An arginine projects from a β-strand in the middle of this site, offering a positive charge to pair with and a long stem to lie against. Histidines and acidic residues flank it. The target is a DUF1918 domain-containing protein from Kitasatospora, possibly one domain of it, and the binder is a 124-residue nanobody.

Target sequence: MSTPPRFALGDRVRTRIHLTSADWHPEQPDIPAGSLGTIDHIHPSGTRYGVMLDASVDRLSASMDADEIEAAGEGR

Starting nanobody: QVQLQESGGGLVQPGGSLRLSCAASGRTRRRVDMGWFRQAPGKGREFVASISFSGRDTDYTDSVKGRFTISRDNAKNTMYLQMNNLKPEDTATYYCAREELYPDLPPGEIDYHWGQGTQVTVSS

Computed backbone of the complex, before any changes:
């Protein structure tokens, strides 16, 4: 039984954490917290996502937990 | 490329325990989800368990909940499956899986990189 997804495919999100090159992609720069991206994968559990980051130079999606992202454009 | 090597399989009596390991090597991104699948002879490969890169988010197929525990040690680039209270129906080849989120896939699809498999046999 999966948890209903918090985000849908195509949703715009911001990262809540800093992604280091060492963990994210050794040939790309760090991705700072607050970076924008688009949900392009939802894990069957509904609690993990693939995020196509706007800053990615090779268009790879980052695997992120639901608590590592937030909806883009959330007010202060 | 990434190489996945499973170990820890074997022959065990019902009720017994085994711990599987999956060591990942190669220069590749490390922020990936990983999991275990299994395949009995003549059947398709079925999902067993998955774990997020952070280790905080896990998922299990219903038939193993409460008996199997997935974990990972990112410093060692190794994932584990602790299997307790094993039953004959758990007999299968167990495969380590690395989830791949390539941009060329249709939205919502996941590709997998597979290990070689390790045999688990549970018999009286």
């Amino acid at each position: 039984m999966s948890t209903p997804p918090r985000f849908a495919l195509g949703d715009r999100v911001r990262t809540r954490i800093h992604l280091t090159s060492a963990d994210w992609h050794p040939e790309q720069p760090d991705i700072p917290a607050g970076s924008l991206g688009t949900i392009d994968h939802i894990h069957p559990s509904g609690t993990r996502y693939g995020v196509m980051l706007d800053a990615s130079v090779d268009r790879l999606s980052a695997s992120m937990d639901a608590d590592e992202i937030e909806a883009a454009g959330e007010g202060r | 490329q990434v190489q996945l090597q499973e170990s820890g399989g074997g022959l065990v009596q019902p009720g017994g325990s085994l711990r599987l390991s999956c060591a990942a090597s190669g220069r590749t991104r490390r922020r990936v989800d990983m999991g275990w699948f299994r395949q009995a002879p003549g059947k398709g490969r079925e999902f067993v368990a998955s774990i997020s890169f952070s280790g905080r988010d896990t998922d299990y197929t219903d038939s193993v909940k409460g008996r199997f525990t997935i974990s990972r040690d990112n410093a060692k680039n190794t994932m584990y499956l602790q299997m307790n209270n094993l039953k004959p129906e758990d007999t299968a080849t167990y495969y380590c899986a690395r989830e791949e989120l390539y941009p060329d896939l249709p939205p919502g699809e996941i590709d997998y990189h597979w290990g070689q498999g390790t045999q688990v046999t549970v018999s009286s």

All structures and effects on binding are computed, judged by a model's score for the interface rather than measured. Numbering is sequential along each chain, not by an antibody scheme. Each design mutates the running best, initially the starting nanobody, and is compared with it.

The first design combines R31E and D57E. In CDR1, Arg31 rests against the target's Leu19 and Trp24, hydrogen-bonds to the Ser63 backbone and pairs with Glu68. In CDR2, Asp57 engages the target's Thr47 and that central arginine, Arg48. The mutations are predicted to weaken binding greatly, and no reliable pose emerges. Charge reversal beside Glu68 is a likely cause, though the pairing prevents a firm assignment.

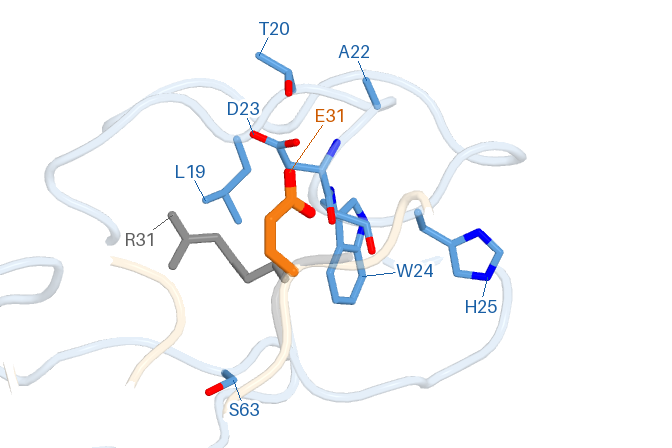
R31E overlaid on the earlier pose near target Leu19, Trp24 and Ser63, with the old side chain gray, the new one orange and target residues blue. These views use one predicted model apiece and draw its polar contacts as dashes; the description keeps to bonds found in a majority of the models.

F53D and I110L alter CDR2 Phe53, which lies against the target's Asp23, and CDR3 Ile110, which lies against His41. The modelled interface deteriorates sharply, leaving the placement uncertain. An aspartate near Asp23 may be repelled, and leucine's different branching may also matter.

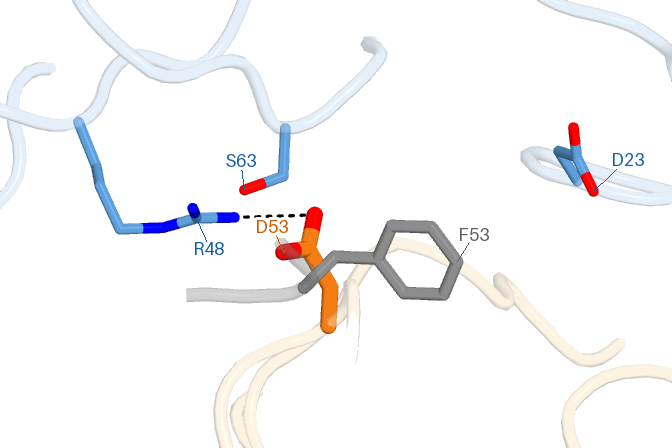
F53D with target Asp23, Arg48 and Ser63.

D33T and D57Q neutralize aspartates that both form salt bridges with the target's Arg48; Asp33 also hydrogen-bonds to Ser63, and Asp57 to Thr47. This design is superior by the score and becomes the running best. Thr33 leans on Arg48, while Gln57 contacts Thr47 and makes a backbone hydrogen bond with Arg48. The nanobody's Asp59 takes over the salt bridge, suggesting that the arginine needs no crowd of carboxylates.

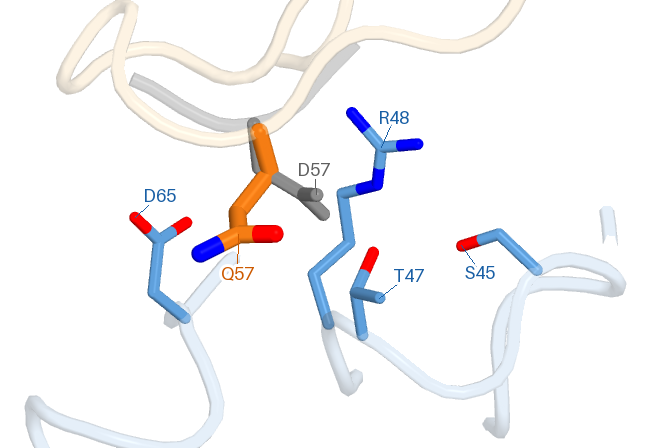
D57Q with target Thr47, Arg48 and Asp65.

Next come R29M and D59Y. Arg29 touches the target's His25 and hydrogen-bonds to the Ser61 backbone, while Asp59 holds the new salt bridge. Predicted binding is far weaker, with no dependable pose. Methionine cannot donate arginine's hydrogen bond and tyrosine lacks the charge to pair with Arg48, so either loss could be responsible.

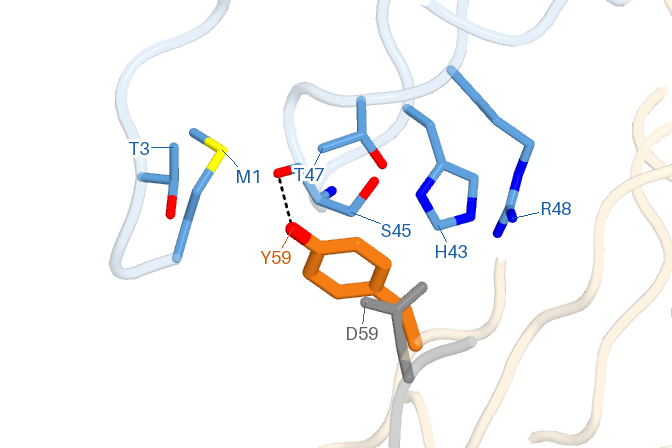
D59Y with target Ser45, Thr47 and Arg48.

R30H replaces an arginine that meets the target's Asp23 through both backbone and charge, and L101Q replaces a CDR3 leucine lying on His41 and Ser63. The design is markedly inferior by the score and cannot be placed with confidence. Histidine is shorter and mostly uncharged, and glutamine is polar where leucine offered a hydrophobic surface; both may contribute.

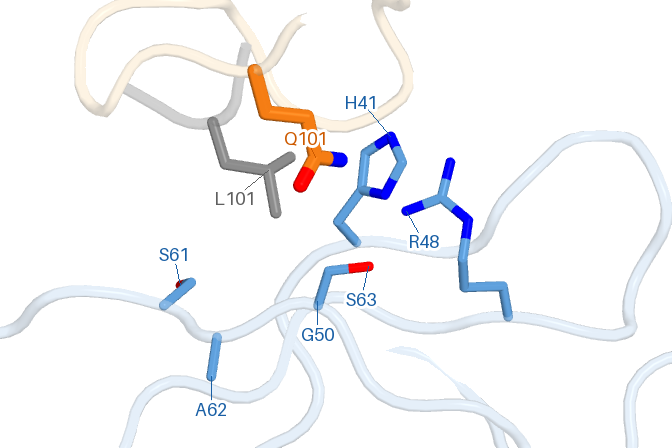
L101Q with target His41, Ser61 and Ser63.

S54N changes a serine hydrogen-bonded to the target's Asp65, and G108V a glycine that grazes Leu9 and the stretch from Asp40 to Ile42. The nanobody is predicted to bind more weakly. Asn54 reaches both Asp65 and Glu68, Val108 only brushes Ile42 and Pro44, and the nanobody's Pro107 gains a backbone hydrogen bond with Ile42. However, its Arg56 loses salt bridges to Asp65 and Glu68, which may outweigh the gains.

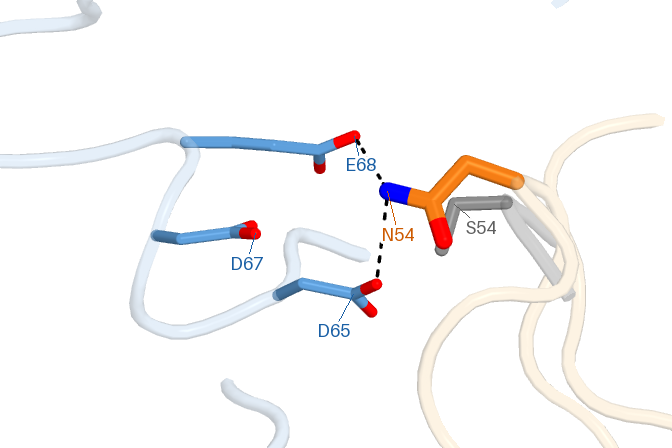
S54N with target Asp65, Asp67 and Glu68.

R31I and D59T remove the charges that pair with the target's Glu68 and Arg48, respectively. The modelled interface deteriorates severely, and no convincing pose remains. Isoleucine could in principle still touch Leu19 and Trp24, but neither new residue can form a salt bridge, which plausibly explains the loss.

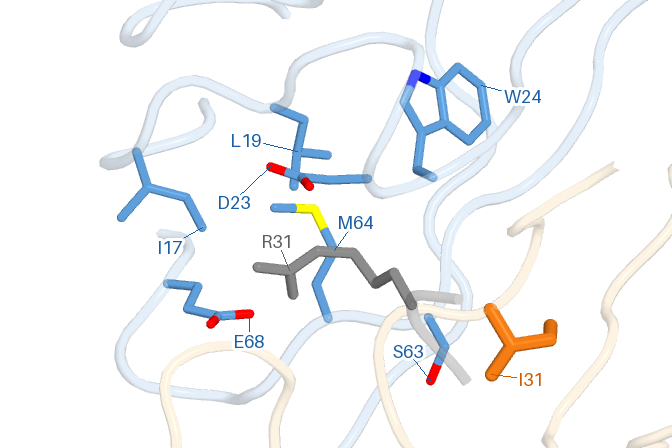
R31I with target Leu19, Trp24 and Glu68.

R31I is then paired with I51L, exchanging the same arginine and an isoleucine that scarcely reaches the target's Arg48. Binding is again predicted to weaken greatly, without a trustworthy pose. Because the second mutation is conservative and peripheral to the interface, suspicion falls mainly on the loss of Arg31.

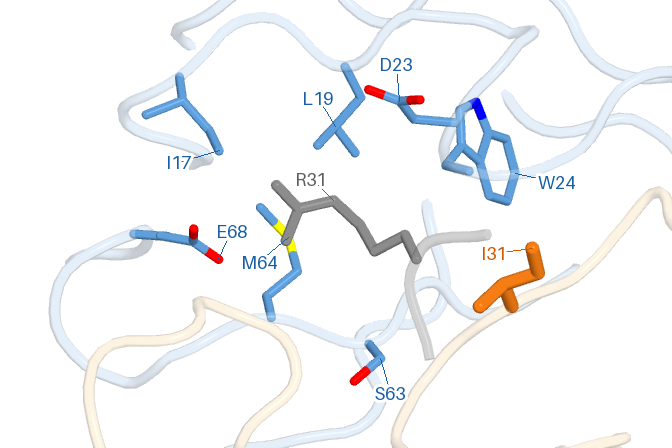
R31I overlaid on the earlier pose, with target Trp24, Ser63 and Glu68.

R30L removes the arginine paired with the target's Asp23, while S52T adds a methyl group to a serine that adjoins Arg48 and hydrogen-bonds to Asp65. By the score the result is far inferior, and its pose is unresolved. Leucine offers no charge to the acidic surroundings, and threonine may crowd a close polar contact.

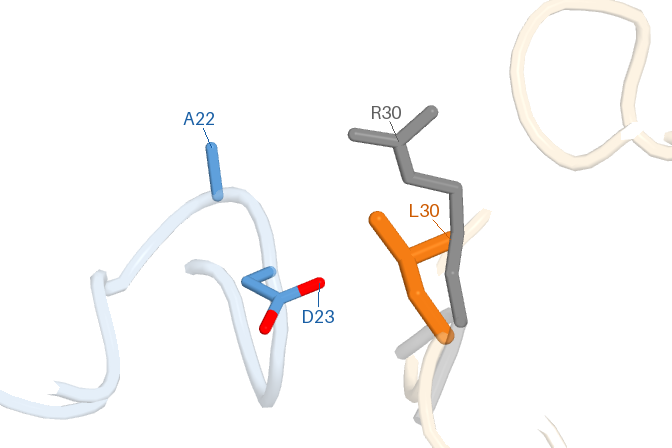
R30L with target Ala22 and Asp23.

R30K and F53P change two residues that both lie against the target's Asp23. They are predicted to strengthen binding, and the design becomes the running best. Lys30 now rests on Trp24 and shares a backbone hydrogen bond with it, while Pro53 settles against Arg48, Ser63 and Met64. The nanobody's Ser54 adds a backbone hydrogen bond with Asp65 as Arg56 loses its salt bridge there, and Arg31 shifts its packing from Ser63 toward Asp23. The compact proline may let CDR2 sit closer, although lysine could share the credit.

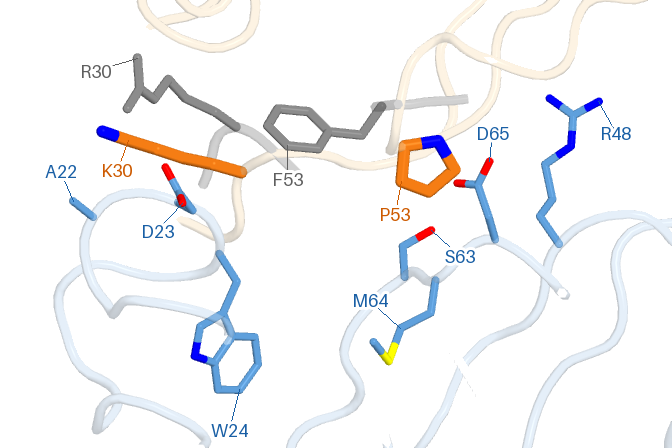
R30K and F53P with target Asp23, Trp24, Arg48, Ser63 and Met64.

P53Y exchanges that proline, seated on the target's Arg48, Ser63 and Met64, and E99G removes a glutamate that lightly touches His41, His43 and Ser63. The modelled interface deteriorates drastically and has no well-defined pose. Tyrosine may be too large for the proline's seat, and glycine may loosen the base of CDR3.

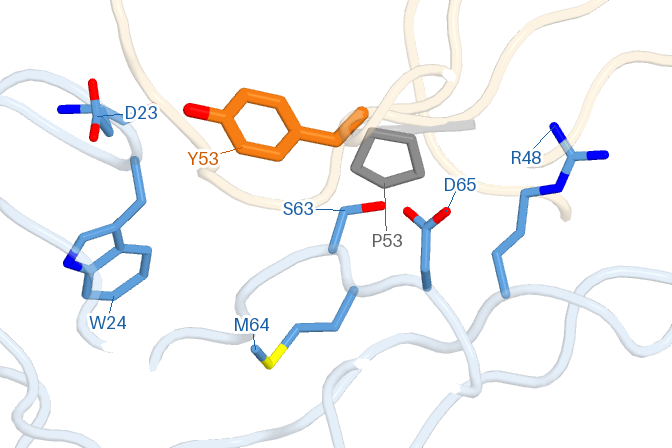
P53Y overlaid on the earlier pose, with target Arg48, Ser63 and Met64.

K30Q and L101Y alter the lysine on the target's Trp24 and the leucine on His41, Ser61 and Ser63. This combination is inferior by the score. Gln30 merely skims Ala22, Asp23 and Trp24, without the backbone hydrogen bond, whereas Tyr101 covers His41, Gly50 and Ser63. The looser CDR1 contact is the more visible explanation.

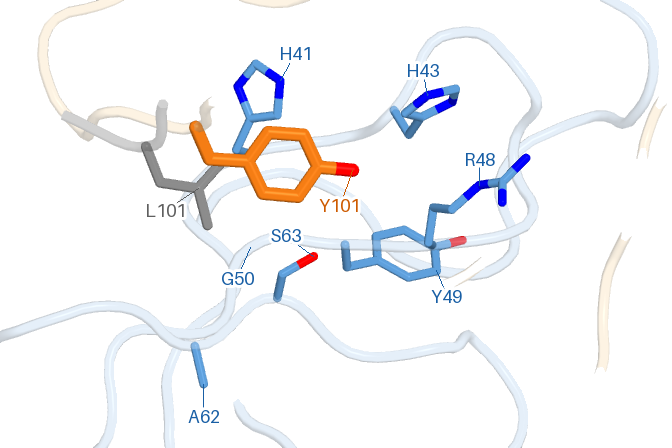
L101Y with target His41, Gly50 and Ser63.

Q57N shortens the glutamine resting on the target's Thr47, and L101H puts an imidazole in place of the leucine on His41, Ser61 and Ser63. Weaker binding is predicted. Asn57 keeps Thr47 and adds a hydrogen bond to Asp65, but His101 no longer covers Ser63, and the nanobody's Ile110 leaves Pro44. Lost CDR3 packing seems to cost more than the new bond returns.

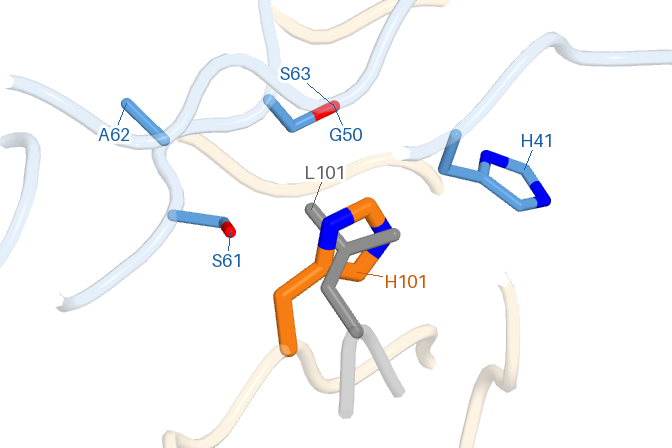
L101H with target His41, Ser61 and Ser63.

S50R and E99D affect residues with only glancing contacts, Ser50 to the target's Arg48 and Glu99 to His41, His43 and Ser63. The design is predicted to bind much more weakly, and no credible pose is found. A bulky cation facing Arg48 is probably unfavorable, though the shorter acid at position 99 may also contribute.

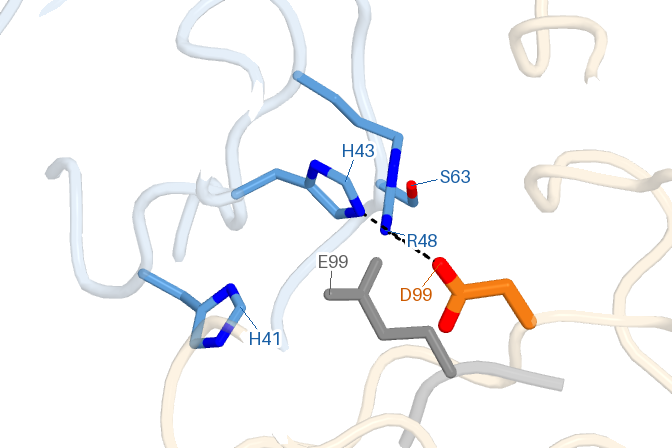
E99D with target His41, His43 and Arg48.

S50N changes the same serine at the edge of the target's Arg48, and Y102P replaces a CDR3 tyrosine with no persistent target contact. The modelled interface improves, making this the running best. Asn50 hydrogen-bonds to Arg48, as suits a neutral amide with more reach than serine. Pro102 makes no lasting contact either, but may reshape the loop, since the nanobody's Leu105 now lies on His41. Its Arg29 loses contact with His25.

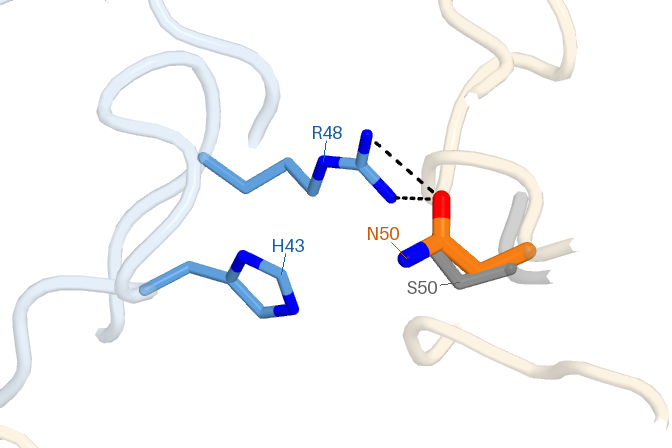
S50N with target His43 and Arg48.

K30Q and V32H replace the lysine on the target's Trp24 and a valine that rests on Ser63. Together they are predicted to weaken binding. Gln30 makes its backbone hydrogen bond with Asp23 instead, and His32 finds no steady partner. The nanobody's Gln57 regains Thr47, but Arg29 releases the Ser61 backbone and Pro53 leaves Met64, suggesting that the disturbance spreads beyond the mutated positions.

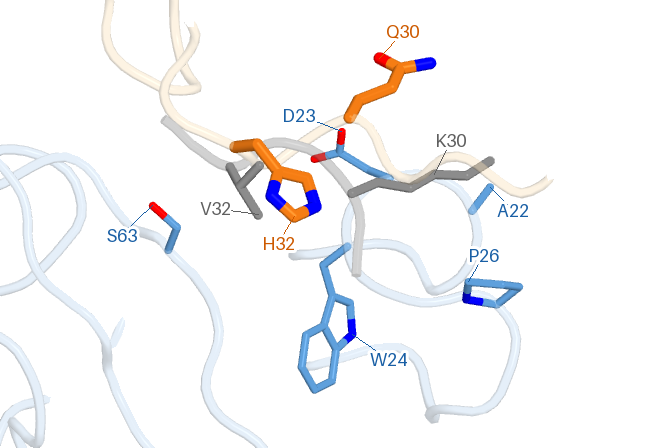
K30Q and V32H with target Asp23, Trp24 and Ser63.

R31L and E99N replace the arginine that engages the target's Leu19, Asp23, Ser63 and Glu68, and the glutamate just within reach of His41 and His43. The design is greatly inferior by the score, with no secure pose. Leucine, like isoleucine, lacks arginine's polar tip, a likely cause, although every mutation at position 99 has also accompanied a large loss.

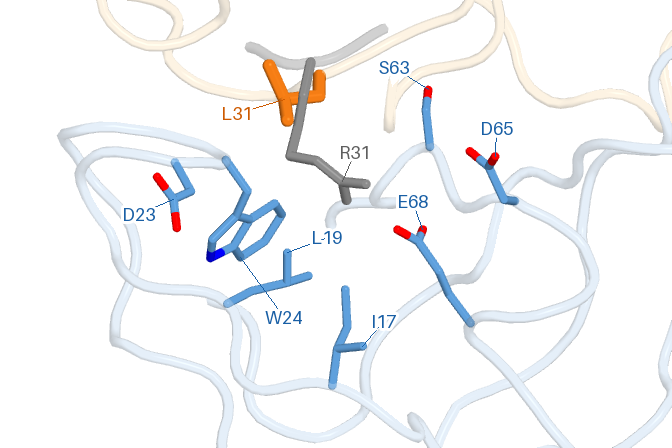
R31L overlaid on the earlier pose, with target Leu19, Asp23, Ser63 and Glu68.

The best design overall carries R30K, D33T, S50N, F53P, D57Q and Y102P. It is far superior to the starting nanobody by the score, and its predicted interface is moderately confident.

Final nanobody: QVQLQESGGGLVQPGGSLRLSCAASGRTRKRVTMGWFRQAPGKGREFVANISPSGRQTDYTDSVKGRFTISRDNAKNTMYLQMNNLKPEDTATYYCAREELPPDLPPGEIDYHWGQGTQVTVSS

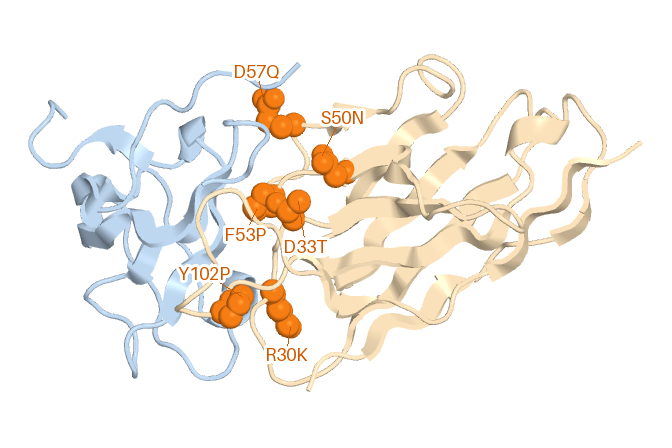
The final complex, with the target pale blue, the nanobody pale orange and the side chains that differ from the start as orange spheres.

The predictions favor a binder that surrounds the target's Arg48 with compact neutral side chains, here Thr33, Asn50, Ser52 and Pro53, and supplies a carboxylate from position 59. The target's Asp65 takes hydrogen bonds from serines 52 and 54, while Asp67 and Glu68 suit arginine at 56. Arg31 appears especially valuable, joining packing on Leu19, a hydrogen bond to the Ser63 backbone and a salt bridge to Glu68. Beside it, the models favor Arg29 at the target's Ser61, Lys30 on Trp24 and Val32 on Ser63. The target's His41, His43 and Pro44 suit the aliphatic Leu101, Leu105 and Ile110 of CDR3.

The predictions disfavor removing the positive charge at binder positions 30 or 31, losing the acid at 59, placing arginine at 50, exchanging Pro53 for a large ring, making position 101 more polar, or disturbing Glu99. Because every mutation was made with a partner, these preferences remain inferences.